Q: What surface of the target does the binder cover?

A: The target is a HEAT repeat domain-containing protein from Flavobacteriales, possibly a single domain of it. The 79-residue minibinder lies across several neighbouring helices and a short loop, where aromatic and other greasy side chains sit among charged ones. All structures and binding effects described here are computed, not measured.

Q: The target sequence is: MSKHILGLTSKEDGVVSKALRTIHDKGTQASIRPLLEAFAARKDDALREEMLGMLSSMKLSAAEDIFLEALSDPKLAHVAGDILQCLWSCGFMCDGRLALVVEVACQGDFKQAMEGATLLEQVETVQDEKDLLEAQVIVGEAMGDASKKGIAPFLEGMKAHLAMLQDTLM

The starting binder is: MKEELKKEFLRLIKSLKKSGSSPRVIRILLLMLKFFEGPRDPEVVDEFEKYIIKEFSKHGDFFAEHRDLFTEVFEYLRE

A model of the two together, with the target as the first chain:
Amino acid sequence: MSKHILGLTSKEDGVVSKALRTIHDKGTQASIRPLLEAFAARKDDALREEMLGMLSSMKLSAAEDIFLEALSDPKLAHVAGDILQCLWSCGFMCDGRLALVVEVACQGDFKQAMEGATLLEQVETVQDEKDLLEAQVIVGEAMGDASKKGIAPFLEGMKAHLAMLQDTLM
Amino acid sequence: MKEELKKEFLRLIKSLKKSGSSPRVIRILLLMLKFFEGPRDPEVVDEFEKYIIKEFSKHGDFFAEHRDLFTEVFEYLRE
């Protein structure tokens, strides 16, 4: 494990700040998961916001799959809304993984549902019919669940967008 | 009253855009505008308020500066 990755979890803010600068200047795809984990574990402070800012502006295409895999990780469930935000902020389309996005959105609080709907709404086409059908089933089930009434506007928005994507299939 | 609150809210968004304020705050305020025009289900309004309180707790100065406006907006949304 490289020295700057170990610095991300230091109790010394100066060490964390130096690690972030190193990742900003020289980071590779190997830096992404450790940065995400450090963000998830950190107290709500300015450095945590800097970590999120870096994650939300990733230029590396490898970040997409790393974020998508992280959505399925129960250890990161408490930051799933932030991960969804990173996905849409980086401009990732999540092709073939719409069912996962919708599932995570439908399981969450207001923020998590909002971020998942925002991500889905930037998707303009779909090629995986099975993934689309699975996403539609998940939203439909959530819309019938009384405990999810508080996120209904996002469920309705996702349903409408998925119907529009269905029209783009060959 | 609804129109006056909406106008004041739009004025706030315009002011923040002109000053170059955080895009995150502006995004949240734009999302709030969506709920002025739609049906106001009490459960949705409750979840929205929880979200707003949580997001602004890290930026207490902004929330404190505009507390009366947010209070009036949520009172209106619950009518």

The first mutant has leucine in place of the binder's Phe48. How does it fare?

A: Predicted affinity is higher, and this mutant becomes the current lead. Position 48, in the binder's third helix, rests against the target's Phe110 with either side chain. Leucine keeps the hydrophobic contact with less bulk, which may fit more comfortably.

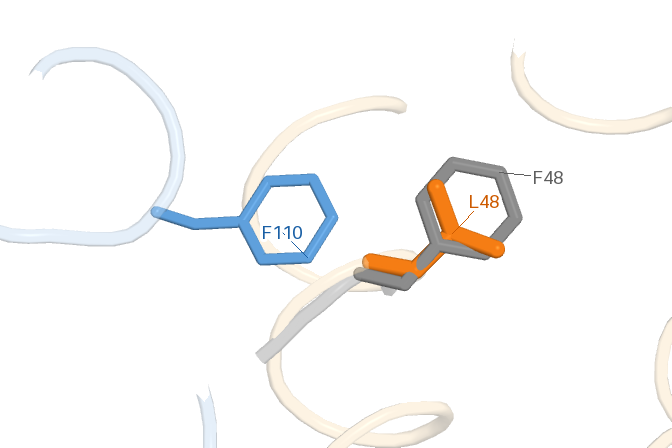
Leucine in place of Phe48 beside target Phe110, with the old side chain gray, the new one orange and target residues blue. Dashes in these pictures mark polar contacts in a single prediction; the text follows the consensus of the predictions, so the two can differ.

Q: What about isoleucine in place of Lys34?

A: It scores far below the current lead. Lys34, in the second helix, has no lasting contact with the target here, and the mutant cannot be placed reliably, so contacts do not explain the drop.

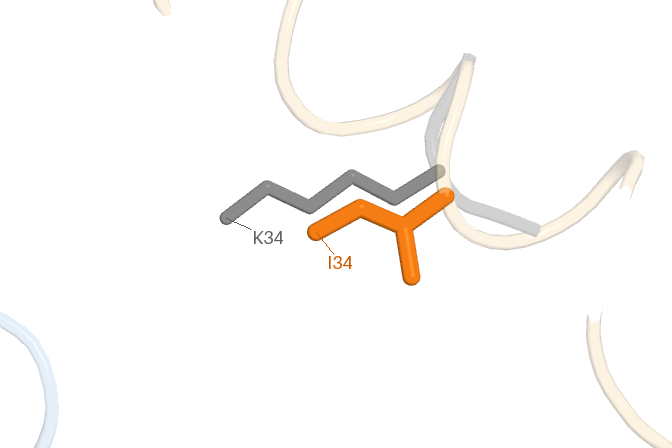
Isoleucine in place of Lys34, with no target residue near enough to draw.

Q: And histidine in place of Arg24, with tyrosine in place of Arg40?

A: The modelled interface improves, and both edits are carried forward. In the second helix, His24 gives up the arginine's salt bridge to target Glu49. In the loop that follows, Tyr40 reaches target Pro153, where Arg40 had no stable partner. Aromatic rings sit well against proline, which could outweigh the lost bridge, but neither edit is tested alone.

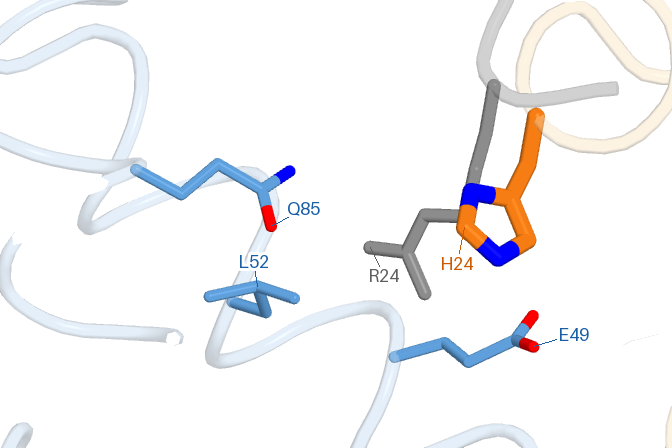
Histidine in place of Arg24, with target Glu49, Leu52 and Gln85.

Q: What does glycine in place of Met1 do?

A: It is expected to reduce affinity sharply. The binder's first residue makes no consistent contact with the target, and the mutant has no dependable bound arrangement, leaving the cause unclear.

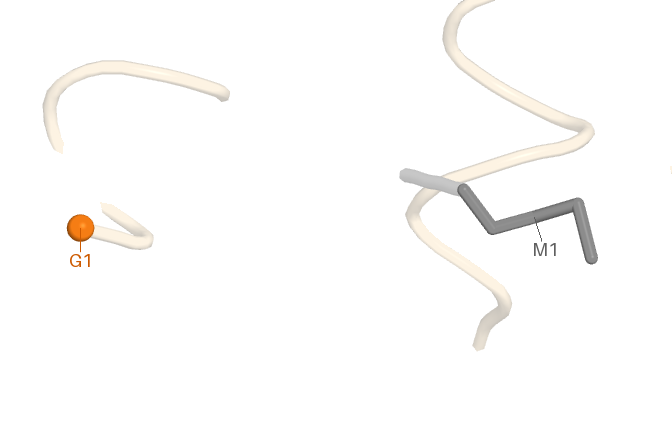
Glycine in place of Met1, with no target residue near enough to draw.

Q: How about asparagine in place of Glu47?

A: This comes out ahead in the prediction and becomes the current lead. Glu47, in the third helix, lies against target Phe110 and Gly150. Asparagine keeps the Phe110 contact and hydrogen-bonds to the backbone of Gly150, which the binder's Glu43 now also touches. A neutral amide plausibly suits this spot, since it can donate a hydrogen bond and a carboxylate cannot.

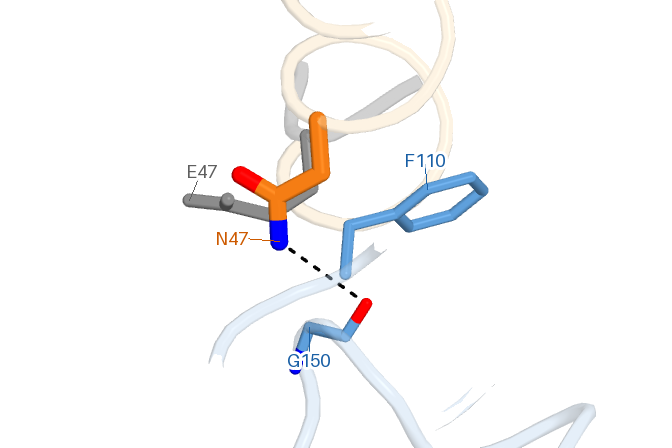
Asparagine in place of Glu47, with target Phe110 and Gly150.

Q: What happens with isoleucine in place of Lys34 on this lead?

A: Predicted affinity is again much lower. As before, the lysine has no regular partner and the mutant finds no convincing placement. A greasy, branched side chain may suit this helix position poorly, though that is conjecture.

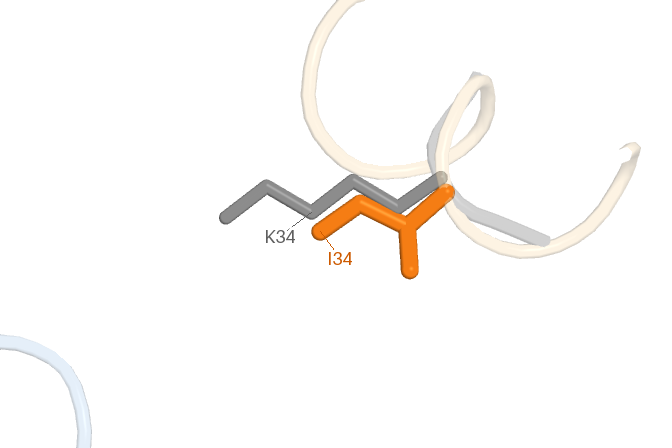
Isoleucine in place of Lys34, with no target residue in drawing range.

Q: Next is valine in place of Arg27, with glycine in place of Pro39.

A: The modelled interface deteriorates badly. Arg27, in the second helix, lies against target Trp88, forms a salt bridge with Glu115 and hydrogen-bonds to Thr118. Valine touches Trp88 and Thr118 but can make neither polar bond, a likely cause. The binder's Phe35 also leaves target Phe110. Loop position 39 stays clear of the target, though the flexibility of glycine could contribute.

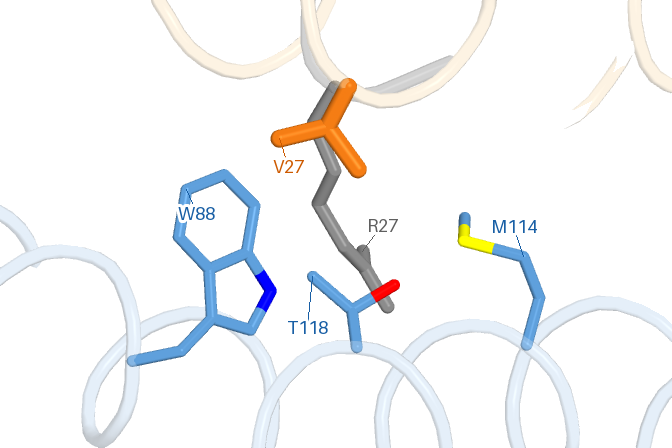
Valine in place of Arg27, with target Trp88, Met114 and Thr118.

Q: And aspartate in place of Tyr40, with lysine in place of Asn47?

A: That mutant scores below the current lead. Asp40 loses the contact with target Pro153, while Lys47 stays against target Phe110 but lacks the hydrogen bond to Gly150. The binder also shifts on the surface. Either loss could matter, and this pair cannot separate them.

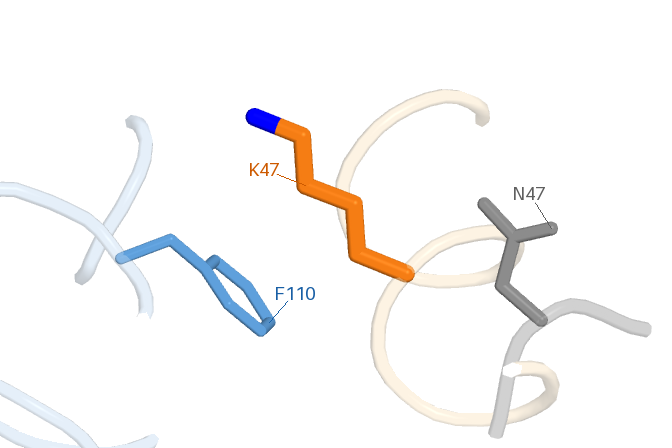
Lysine in place of Asn47, with target Phe110.

Q: What of tyrosine in place of Leu48, with tryptophan in place of Tyr51?

A: It comes out far behind in the prediction. In the current lead, both third-helix residues meet target Phe110, and Tyr51 also reaches Lys111 and Met114. The mutant has no trustworthy placement. Enlarging both side chains may overcrowd this patch.

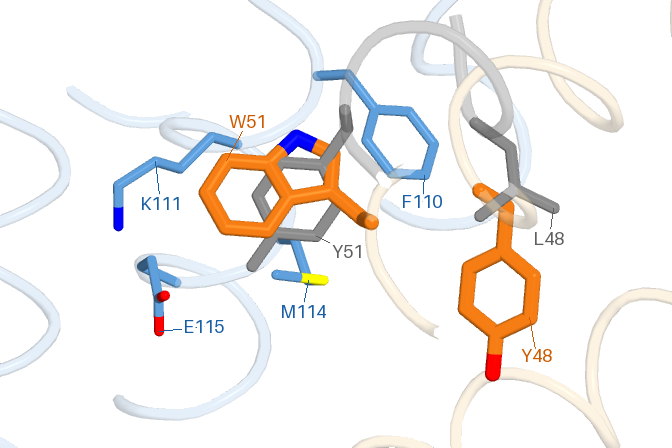
Tyrosine in place of Leu48 and tryptophan in place of Tyr51, with target Phe110, Lys111, Met114 and Glu115.

Q: How does threonine in place of Leu31 fare?

A: Predicted affinity is lower. This second-helix position keeps its contact with target Met114 and adds Phe154, and the binder's Lys34 gains a salt bridge to target Glu121. However, Asn47 and Glu43 lose their hold on target Gly150, so the binder seems to trade contacts at one edge for contacts at another.

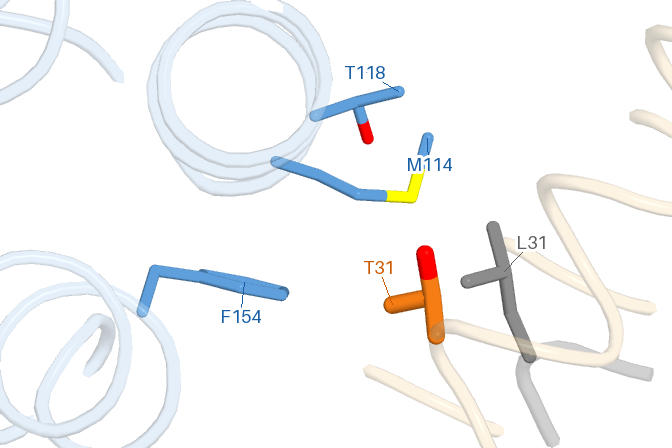
Threonine in place of Leu31, with target Met114, Thr118 and Phe154.

Q: And glutamate in place of Tyr51?

A: It also scores below the current lead. Glutamate touches the same target residues, Phe110, Lys111 and Met114, without a salt bridge to the lysine. The binder's Lys34 again pairs with target Glu121, and its His24 meets target Trp88, while Asn47 and Glu43 let go of target Gly150. These exchanges do not clearly account for the result.

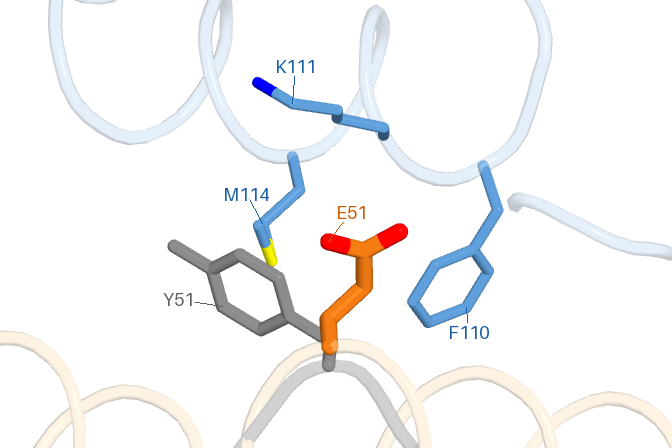
Glutamate in place of Tyr51, with target Phe110, Lys111 and Met114.

Q: What about alanine in place of Asn47, with methionine in place of Tyr51?

A: The pair is expected to reduce affinity. Methionine keeps the tyrosine's target neighbours. Alanine still touches target Phe110 and Gly150, but has no amide for the backbone hydrogen bond. That may contribute, although the methionine could share responsibility.

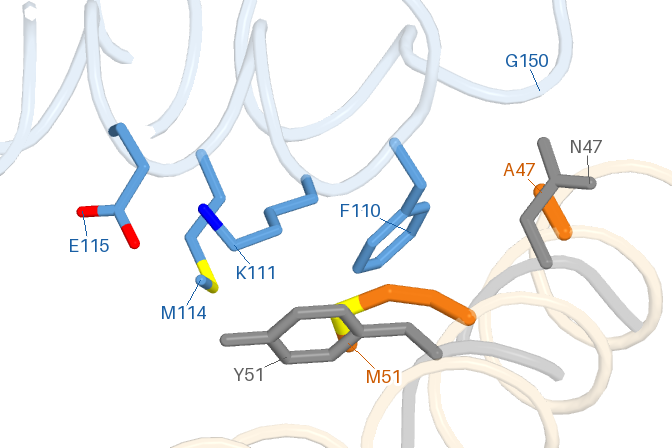
Alanine in place of Asn47 and methionine in place of Tyr51, with target Phe110, Lys111, Met114, Glu115 and Gly150.

Q: And valine in place of Arg27, with histidine in place of Asn47?

A: Predicted affinity is far lower. The edits remove the side chains that bond to target Glu115, Thr118 and Gly150. With no reliable model of the complex, what the replacements touch is unknown.

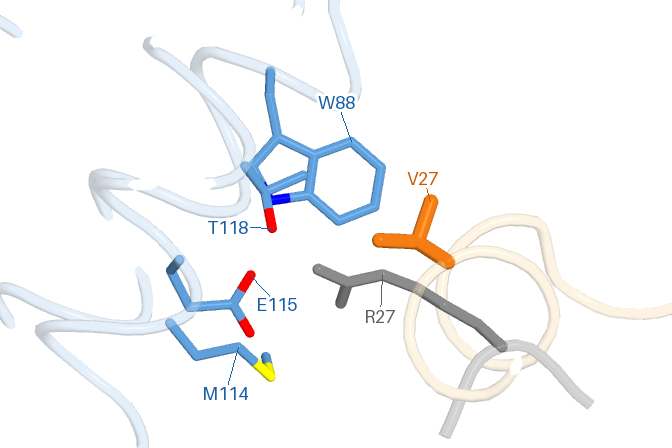
Valine in place of Arg27, with target Trp88, Met114, Glu115 and Thr118.

Q: How about leucine in place of Val25, with glutamate in place of Tyr51?

A: This scores far below the current lead. Position 25, in the second helix, engages the target with neither side chain, and Glu51 keeps target Phe110 and Lys111 but misses Met114. The drop exceeds that for glutamate alone, so leucine may disturb how the binder's own helices fit together.

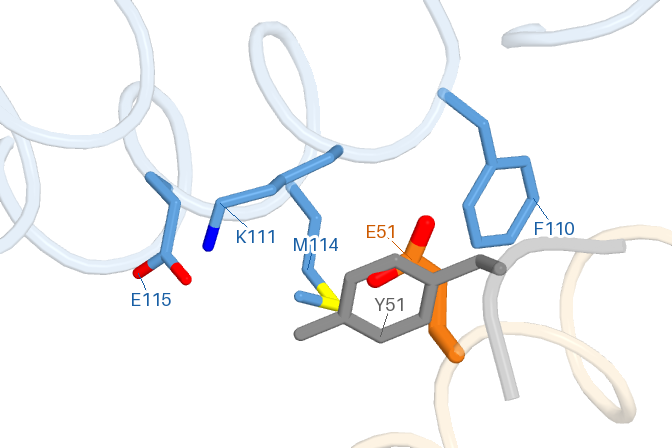
Glutamate in place of Tyr51, with target Phe110, Lys111, Met114 and Glu115.

Q: What follows from aspartate in place of Glu43, with phenylalanine in place of Tyr51?

A: The modelled interface deteriorates. Early in the third helix, the shorter Asp43 keeps target Lys149 but no longer reaches Gly150. Phe51 retains the tyrosine's contacts without its hydroxyl. Either small change could be responsible.

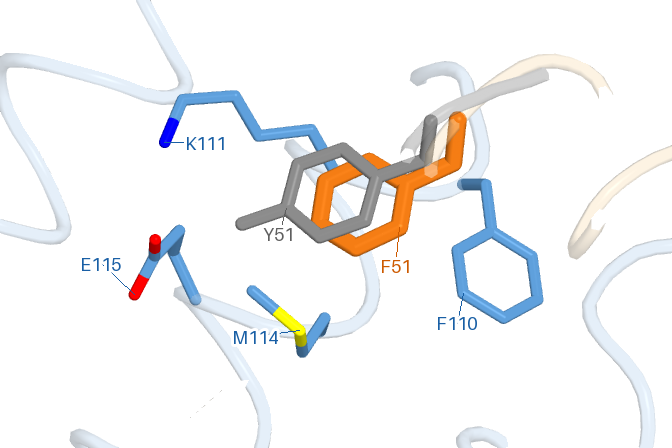
Phenylalanine in place of Tyr51, with target Phe110, Lys111, Met114 and Glu115.

Q: And threonine in place of Leu31, with glutamate in place of Tyr51?

A: Together they are expected to enhance affinity, and this mutant becomes the current lead, although each alone falls behind. Thr31 meets target Met114 and Phe154, and Glu51 keeps target Phe110, Lys111 and Met114. The binder's His24 gains target Trp88 and its Lys34 bridges to target Glu121, while Asn47 and Glu43 release target Gly150. The single mutants show similar exchanges, so contacts do not explain the reversal. Perhaps two smaller side chains let the helices settle in a way that one cannot.

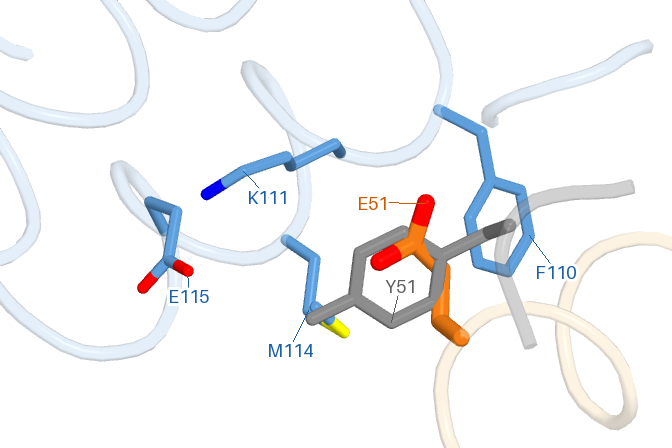
Glutamate in place of Tyr51, shown beside target Phe110, Lys111, Met114 and Glu115.

Q: What does alanine in place of Arg11 do?

A: Predicted affinity is essentially unchanged, and the current lead stays. Neither side chain at this first-helix position engages the target, which fits the neutral result.

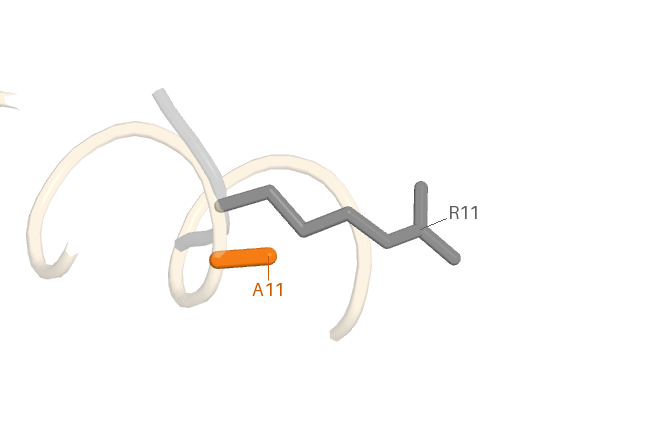
Alanine in place of Arg11, with no target residue near enough to draw.

Q: And valine in place of Arg27, with serine in place of Glu79?

A: It comes out far behind in the prediction. Valine touches target Thr118 and Phe154, but loses Trp88, the Glu115 salt bridge and the Thr118 hydrogen bond. The binder shifts, and its Lys34 parts from target Glu121. Position 79, the chain's end, stays off the target, making the valine the likelier cause.

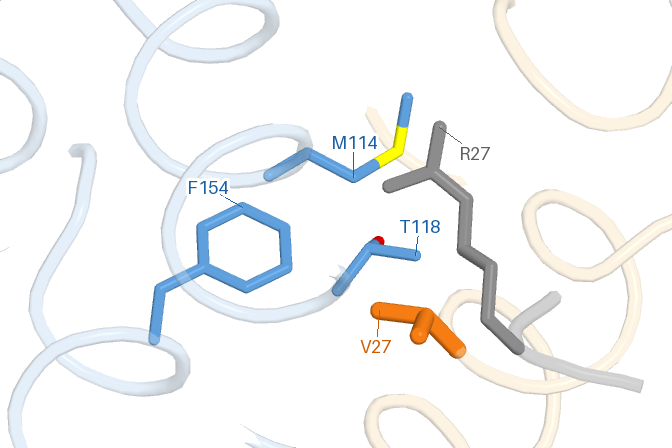
Valine in place of Arg27, with target Met114, Thr118 and Phe154.

Q: Which design is best overall?

A: The lead carrying His24, Thr31, Tyr40, Asn47, Leu48 and Glu51. It scores far above the start, with a confidently predicted interface.

Its sequence is: MKEELKKEFLRLIKSLKKSGSSPHVIRILLTMLKFFEGPYDPEVVDNLEKEIIKEFSKHGDFFAEHRDLFTEVFEYLRE

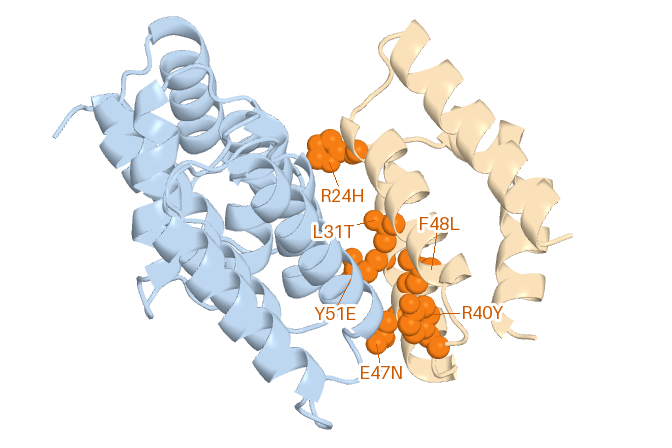
The whole final complex, with the target pale blue, the binder pale orange and side chains that differ from the start as orange spheres.

Q: What does this target want from a binder?

A: The predictions favor covering target Phe110 and Met114 with closely fitted side chains. The binder's Phe35, Asn47, Leu48 and Glu51 surround Phe110, with leucine preferred to phenylalanine at 48. Thr31 and Glu51 meet Met114 and are favored only as a pair. Asparagine is preferred to glutamate at 47, though its backbone hydrogen bond is absent from the final model.

Around that centre, the predictions favor long, positively charged side chains: Arg27 for target Trp88, Glu115 and Thr118, and Lys34 for target Glu121 and Phe154. The binder's Lys58 adds a salt bridge to target Glu49. Rings occupy the edges, with His24 against target Gln85 and Trp88, and Tyr40 against target Pro153 and hydrogen-bonded to Glu156, though their separate contributions are unknown.

The predictions argue against isoleucine at 34, enlarging 48 and 51 together, and valine at 27, which accompanies a large drop in all its pairings. Positions off the interface need care too: alanine at 11 is tolerated, but glycine at 1 and added bulk at 25 are disfavored.